Mutations in a minibinder against Golgi to ER traffic protein 4

The target was Golgi to ER traffic protein 4 from Saprolegniaceae. Its site combined a largely hydrophobic helical surface (P217, F224, P235, L236, L239, L240, Y244, Y246) with polar and charged residues, including D215, N220, R227, R231 and R243.

Target sequence: MVRQIKSARGAASVAEKLEERLKQGDFYGALQMYKTLYSRYAAAGDHMRAIDLAHTAAVQLAKHDQFTAAREMGCLMIDLYMAQKFAVDATNKARVQAISEAFSATATKDHSEFLKQAVKWSKAHGSRQRGDAELQLWLARVYTVATDYTNANNHFLHAEQPREMSQMLMAHAATGYASEADLFVARAVLQLICLENLRDANVVLTEFLAARPLDTPLINCVKFILRTLERDALPLFQLLQERYAYALSRDPSFRNFMSIIAQKYYGVQPPQSALSSLMNMFGGGM

Starting binder, 86 residues: DPDERLLEAFIELFEEPAFARSLGDDFTPEQRAAFRREYRRLLRGIRRYLRRARRRGVSAAEFARLFQRALDRIAERVRRRSAEEE

Modelled complex:
């Protein structure tokens, strides 16, 4: 039976043909050729050749400003990482990094879609349930460049870079009303506390306030929560929640964060049913 | 002594100027000023009050509840005074 997989010498000839197509601007032809070769290597079980091809294709297409095509080839590489349970190690991440660095600053949609797939892979096969911190950081940076601060925040929460997160939060707060600046940093800090990352929560708050001083009831509440959670101090936490109830009411999500914090740090169980959770916030039955 | 450490954390919080400035957020500026004056009076004796509570075996949780009641009484006096002046 004649195999359709090319020899090592045929691979060099194929590489020359692909390079010529790229020089000629035949990017659709190059992409179809890359996909055909990828499919042949993957079907033959030659996973490393399929990975190397997809990686090379993604980088080359991105260098020629073909960012949608680059994302398609990069995502085929990640699909194989997922299917073959590739470890989230330095070697495999280096291929992701090389693809990511080839995207231009303006190609944020395709770039972020690629990195989202990489983060998904790192959740499935990495050591951290919330994904690899470095991949989360690269994705957060893409969203920051795109001025998509909501998504940037979502990924900075897991990136273990609180000084850089603080800089993003300052940029985000600058797009809103000055009177609401405290809401941006308080939300992020409370989210980090819910994730049990008190170290990053303290750094984010400290760095933000050093650059942009704020003296509001909400900011003071968050400062005191952080000091309280370093201790076995449920009565103090409850006092803060009561005395700052007005400040905490400025964002409906803060009530949920306070409930999660009480559960995680002090073992106070929230109500069971989704329908009754809001009702229990008002003191429950007799 | 864990209970003593918790009580000291309460006193450190209560003595913070930022905590005092944050109280009475739902008041008019006049009411807030009156509230803060009453609060400062409460603070002048707080460490003596704490020592007395500890000798009686008052827990940190009980102390926090007593302090909250004192704040509520101050708030009620401030509201009542404003209503009487109308």
């Amino acid at each position: 039976m004649v195999r359709q997989i090319k020899s090592a010498r045929g691979a060099a000839s194929v590489a020359e043909k692909l390079e010529e197509r790229l020089k000629q601007g035949d990017f659709y032809g190059a992409l179809q050729m890359y996909k055909t070769l990828y499919s042949r290597y993957a079907a033959a079980g030659d996973h490393m050749r399929a990975i190397d091809l997809a990686h090379t294709a993604a980088v080359q297409l991105a260098k020629h400003d073909q960012f949608t095509a680059a994302r398609e080839m990069g995502c085929l590489m990640i699909d194989l990482y997922m299917a073959q349970k590739f470890a989230v190690d330095a070697t495999n991440k280096a291929r992701v990094q090389a693809i990511s660095e080839a995207f231009s600053a303006t190609a944020t949609k395709d770039h972020s879609e690629f990195l989202k797939q990489a983060v998904k892979w790192s959740k499935a096969h990495g050591s951290r349930q919330r994904g690899d911190a470095e991949l989360q950081l690269w994705l957060a940076r893409v969203y920051t460049v795109a001025t998509d601060y909501t998504n940037a925040n979502n990924h900075f929460l897991h990136a273990e870079q609180p000084r850089e997160m603080s800089q993003m939060l300052m940029a985000h707060a600058a797009t809103g009303y000055a009177s609401e600046a405290d809401l941006f940093v308080a939300r992020a800090v409370l989210q980090l506390i819910c994730l049990e990352n008190l170290r990053d929560a303290n750094v984010v708050l400290t760095e933000f306030l050093a650059a942009r001083p704020l003296d509001t009831p909400l900011i003071n509440c968050v400062k005191f929560i952080l000091r309280t959670l370093e201790r076995d101090a449920l009565p103090l936490f409850q006092l803060l929640q009561e005395r700052y109830a007005y400040a905490l009411s400025r964002d409906p999500s803060f009530r949920n964060f306070m409930s999660i914090i009480a559960q995680k740090y002090y073992g106070v169980q929230p109500p069971q049913s989704a329908l009754s959770s809001l009702m229990n916030m008002f003191g429950g039955g007799m | 002594d864990p209970d003593e450490r918790l009580l000291e954390a309460f006193i450190e919080l209560f003595e913070e100027p930022a905590f005092a400035r944050s109280l009475g957020d739902d008041f008019t500026p006049e009411q807030r000023a009156a509230f803060r004056r009453e609060y400062r009076r409460l603070l002048r004796g707080i460490r003596r009050y704490l020592r007395r509570a500890r000798r009686r075996g008052v827990s940190a949780a009980e102390f926090a509840r007593l302090f909250q009641r004192a704040l509520d009484r101050i708030a009620e006096r401030v509201r009542r005074r404003s209503a009487e002046e109308e």

All structures, and all gains or losses in binding, were computed rather than measured. Each design was made from and compared with the best one so far, termed the baseline.

The first design carried L23E in binder helix 2, where leucine grazed target R243. When it was introduced, the predicted complex was far weaker. No reliable pose emerged, leaving the cause unclear.

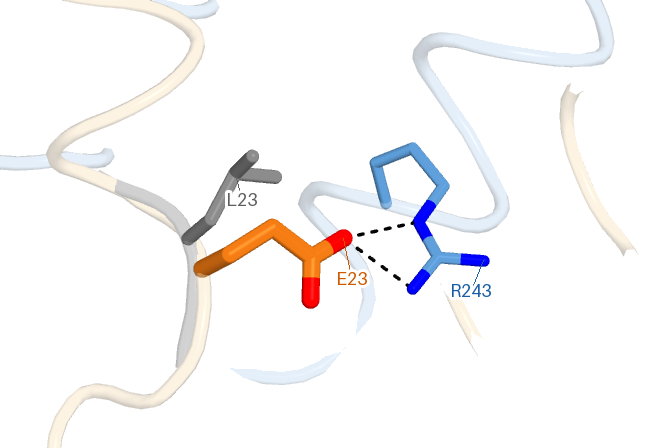
L23E near target R243, with the old side chain in gray, the new one in orange and the target's residues in blue. These views use one predicted model apiece and draw its polar contacts as dashes; the discussion ignores those that don't recur across predictions.

The next design combined E16W, R21D and D25Y. Binder E16 had lain against F224 and paired with R227, R21 had paired with D215, and D25 had touched P217 and Y246. Owing to these mutations, the modelled complex weakened sharply. It had no dependable pose; removing two salt bridges and placing an acid near D215 may have contributed.

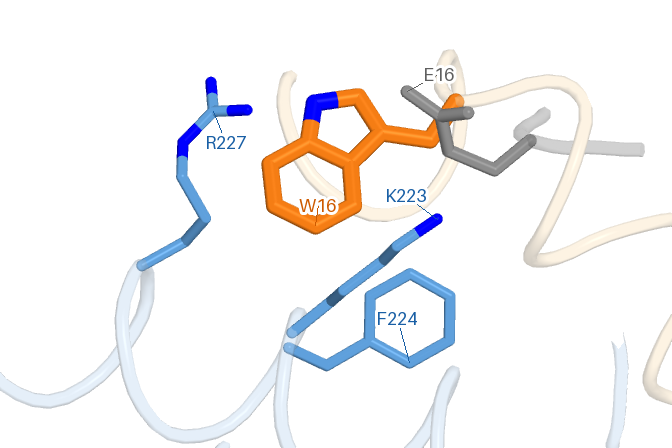
E16W with target K223, F224 and R227.

L6R, E12D and A61G altered binder residues that touched A233, brushed R227 and R231, and met P235, respectively. Afterwards, the binder was predicted to hold the target far more loosely. It could not be placed with confidence. Arginine near target R231 or a helix-loosening glycine could have been responsible.

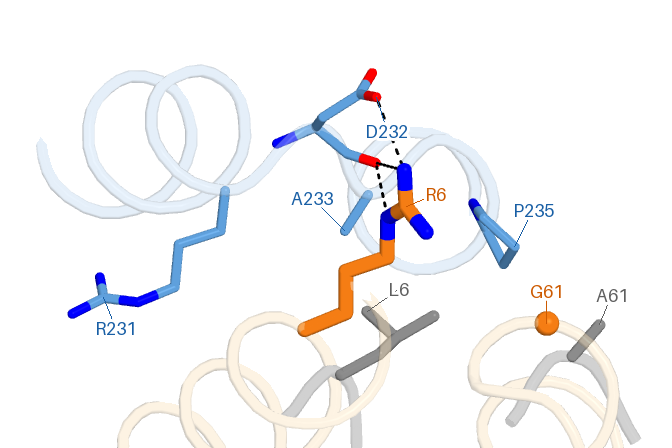
L6R and A61G with target R231, D232, A233 and P235.

S22D replaced a helix 2 serine that touched target P217 and Y244 and hydrogen-bonded to N220 and Y244. Predicted binding improved, and this design became the baseline. Aspartate kept both bonds and added packing against N220, its carboxylate probably making a better acceptor. Elsewhere, binder D25 eased away from Y246, and D72 from the like-charged E242.

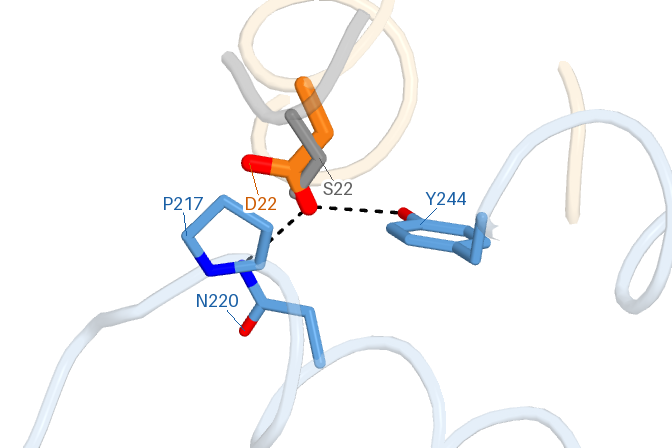
S22D with target P217, N220 and Y244.

P2R changed a helix 1 proline with no lasting target contact. Computed binding was essentially unchanged, and the mutation was dropped. Arginine only skimmed target D232, apparently too peripheral to matter.

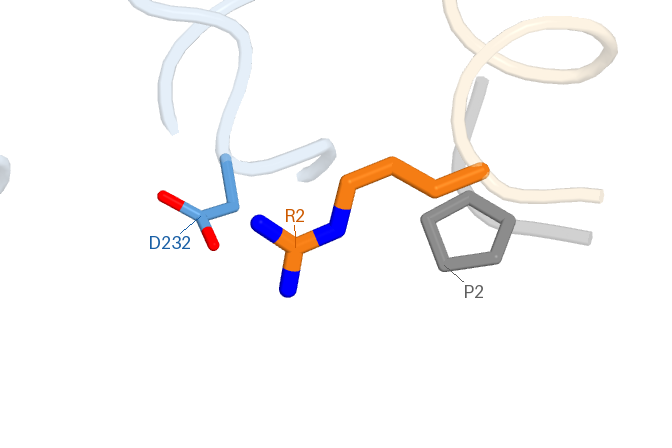
P2R with target D232.

D22L replaced the binder aspartate bonded to N220 and Y244. With leucine there, the predicted complex was much weaker. Leucine touched P217, R243 and Y244, and binder A18 gained contact with N220, but both hydrogen bonds vanished. Nonpolar packing apparently could not substitute for them.

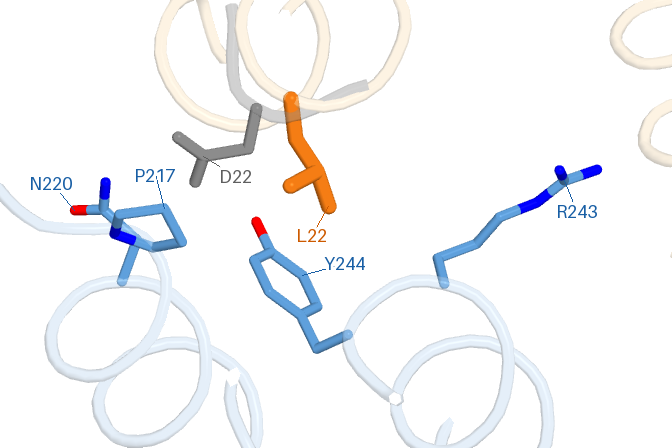
D22L with target P217, N220, R243 and Y244.

D25H changed a binder loop residue that now only brushed P217 and Y246. The modelled complex strengthened, and D25H joined S22D in the baseline. Histidine rested against Y246, and binder D22 gained a backbone hydrogen bond to that tyrosine. Ring-to-ring contact plausibly steadied this end of the interface.

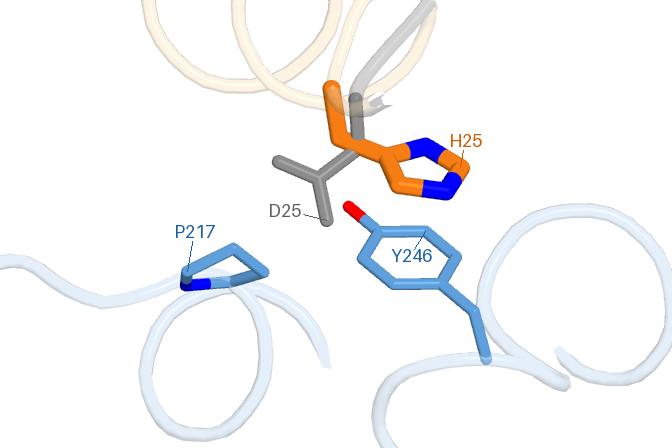
D25H with target P217 and Y246.

A9D replaced a helix 1 alanine lying against target R231. The binder was expected to hold on about as tightly as the baseline, which was retained. Aspartate formed a salt bridge with R231, and binder A61 gained contact with P235. The bridge may have barely repaid the cost of shedding water.

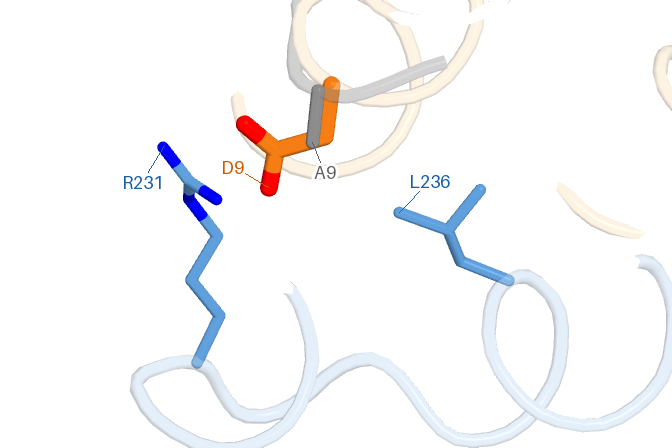
A9D with target R231 and L236.

H25L, R52V and E62R were made together. Of the old binder residues, only H25, against Y246, touched the target consistently. Predicted binding deteriorated. Leucine met P217 and Y246, but backbone hydrogen bonds from D22 to Y246 and from Q68 to R243 were lost. Losing histidine was a plausible cause, although V52 and R62, still away from the target, could have affected the fold.

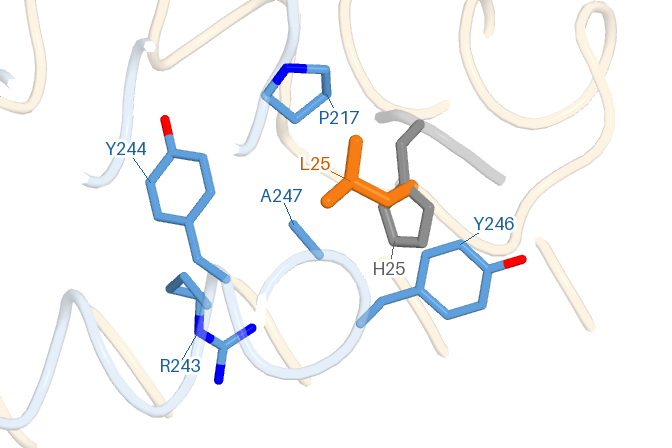
H25L with target P217, R243, Y244, Y246 and A247.

F19L shrank a helix 2 side chain that contacted target F224, L239 and Y244. Computed binding decreased. Leucine kept the two aromatic partners but lost L239, as did binder F10, suggesting that the larger ring was needed to fill this hydrophobic space.

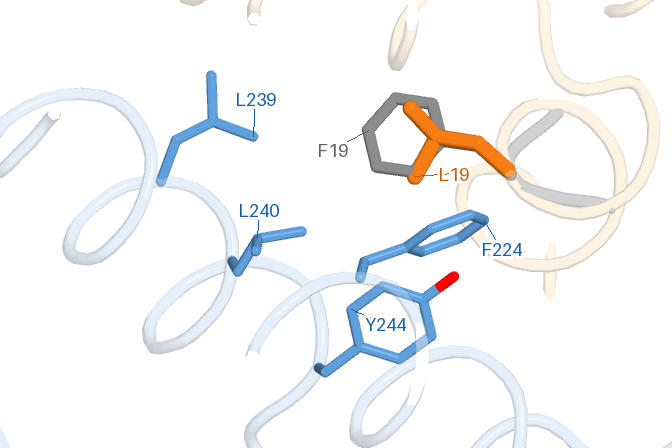
F19L with target F224, L239, L240 and Y244.

F10Y, L13H and E16R were then combined. Binder F10 had covered P235, L236 and L239, L13 had covered F224, L236 and L240, and E16 had met F224 and R227. The predicted complex was far weaker. The binder shifted: Y10 touched L236 and hydrogen-bonded to T228, H13 kept only F224, R16 lost steady contact, and binder R5 approached the like-charged R231. Polar groups on the hydrophobic surface and a reversed charge near R227 probably shared the blame.

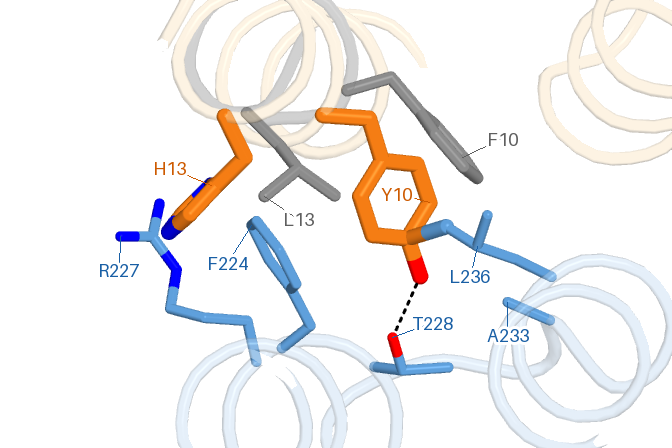
F10Y and L13H, superposed on the old binder, with target F224, R227, T228, A233 and L236.

A9V, F10L and R21Q altered the binder's contact with R231, its packing against P235, L236 and L239, and its salt bridge to D215, respectively. The modelled complex stayed about as stable, and the baseline stood. V9 still touched R231, L10 kept only L236, and Q21 had no steady partner. The lost contacts were apparently dispensable, unless valine compensated.

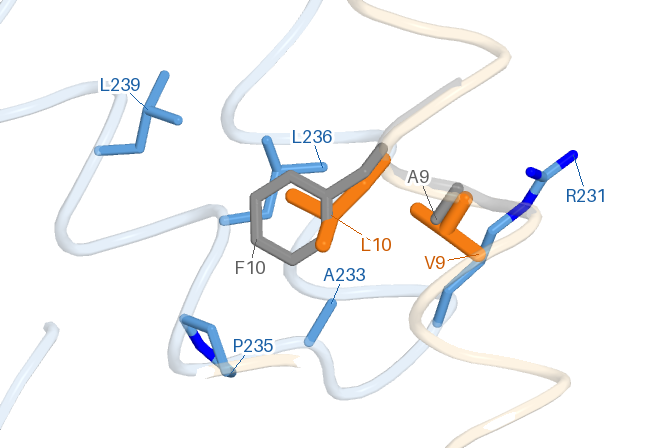
F10L and A9V with target R231, A233, P235, L236 and L239.

A9V was also combined with D22A and D72F. Binder A9 had touched R231, D22 had bonded to N220, Y244 and Y246, and helix 4 residue D72 had paired with R243. The binder was predicted to hold on far more loosely, and no credible pose was found. Since A9V had been tolerated in other company, losing one or both aspartates was the likelier cause.

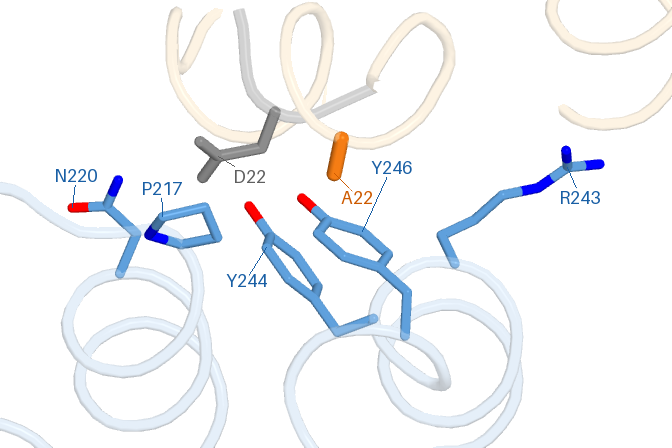
D22A, placed on the baseline pose, with target P217, N220, R243, Y244 and Y246.

Another design combined A9D, L23E and A70E. Binder A9 lay against R231, L23 now lay against R243, and A70 had no regular target contact. Predicted binding improved, and all three were kept. D9 formed a salt bridge with R231 and E23 with R243, while E70 stayed off the target. Binder F19 gained contact with R243, whereas E12 lost its bridge to R231 and Q68 its hydrogen bonds to R243. No mutation could be credited individually: A9D alone had been neutral, and L23E alone had fared very poorly in the starting binder. D22 and H25 may have secured helix 2 enough to accommodate the glutamate.

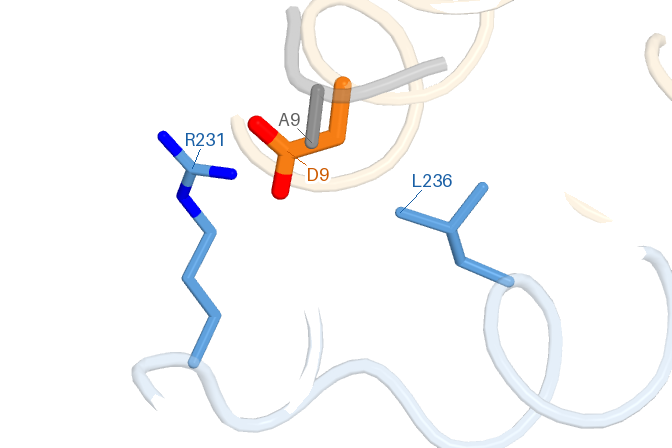
A9D with target R231 and L236.

This design, carrying A9D, S22D, L23E, D25H and A70E, was the best overall, with far better predicted binding than the start.

Final binder: DPDERLLEDFIELFEEPAFARDEGHDFTPEQRAAFRREYRRLLRGIRRYLRRARRRGVSAAEFARLFQRELDRIAERVRRRSAEEE

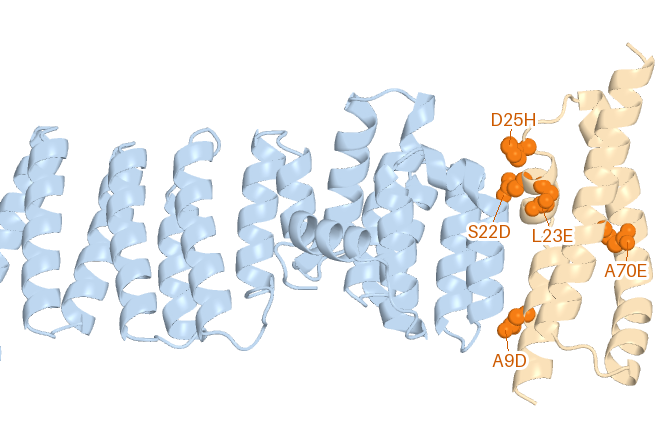
The final complex, with the target in pale blue, the binder in pale orange and mutated side chains as orange spheres.

Overall, the predictions favored a hydrophobic center with polar anchors around it. Binder F10, L13, F14 and F19 covered the surface around target F224, L236 and L239; position 19 preferred phenylalanine to leucine, whereas position 10 tolerated leucine in one combination. Position 22 favored a small hydrogen-bonding side chain for N220 and Y244, ideally aspartate, and position 25 favored histidine against Y246. Acids faced the target's arginines in the best model: D9 at R231, E16 at R227, and E23 and D72 at R243, although E23 appeared to depend on its context. The predictions argued against a nonpolar residue at 22 and, on evidence from combined mutations only, against polar groups in the center or positive charges facing those arginines.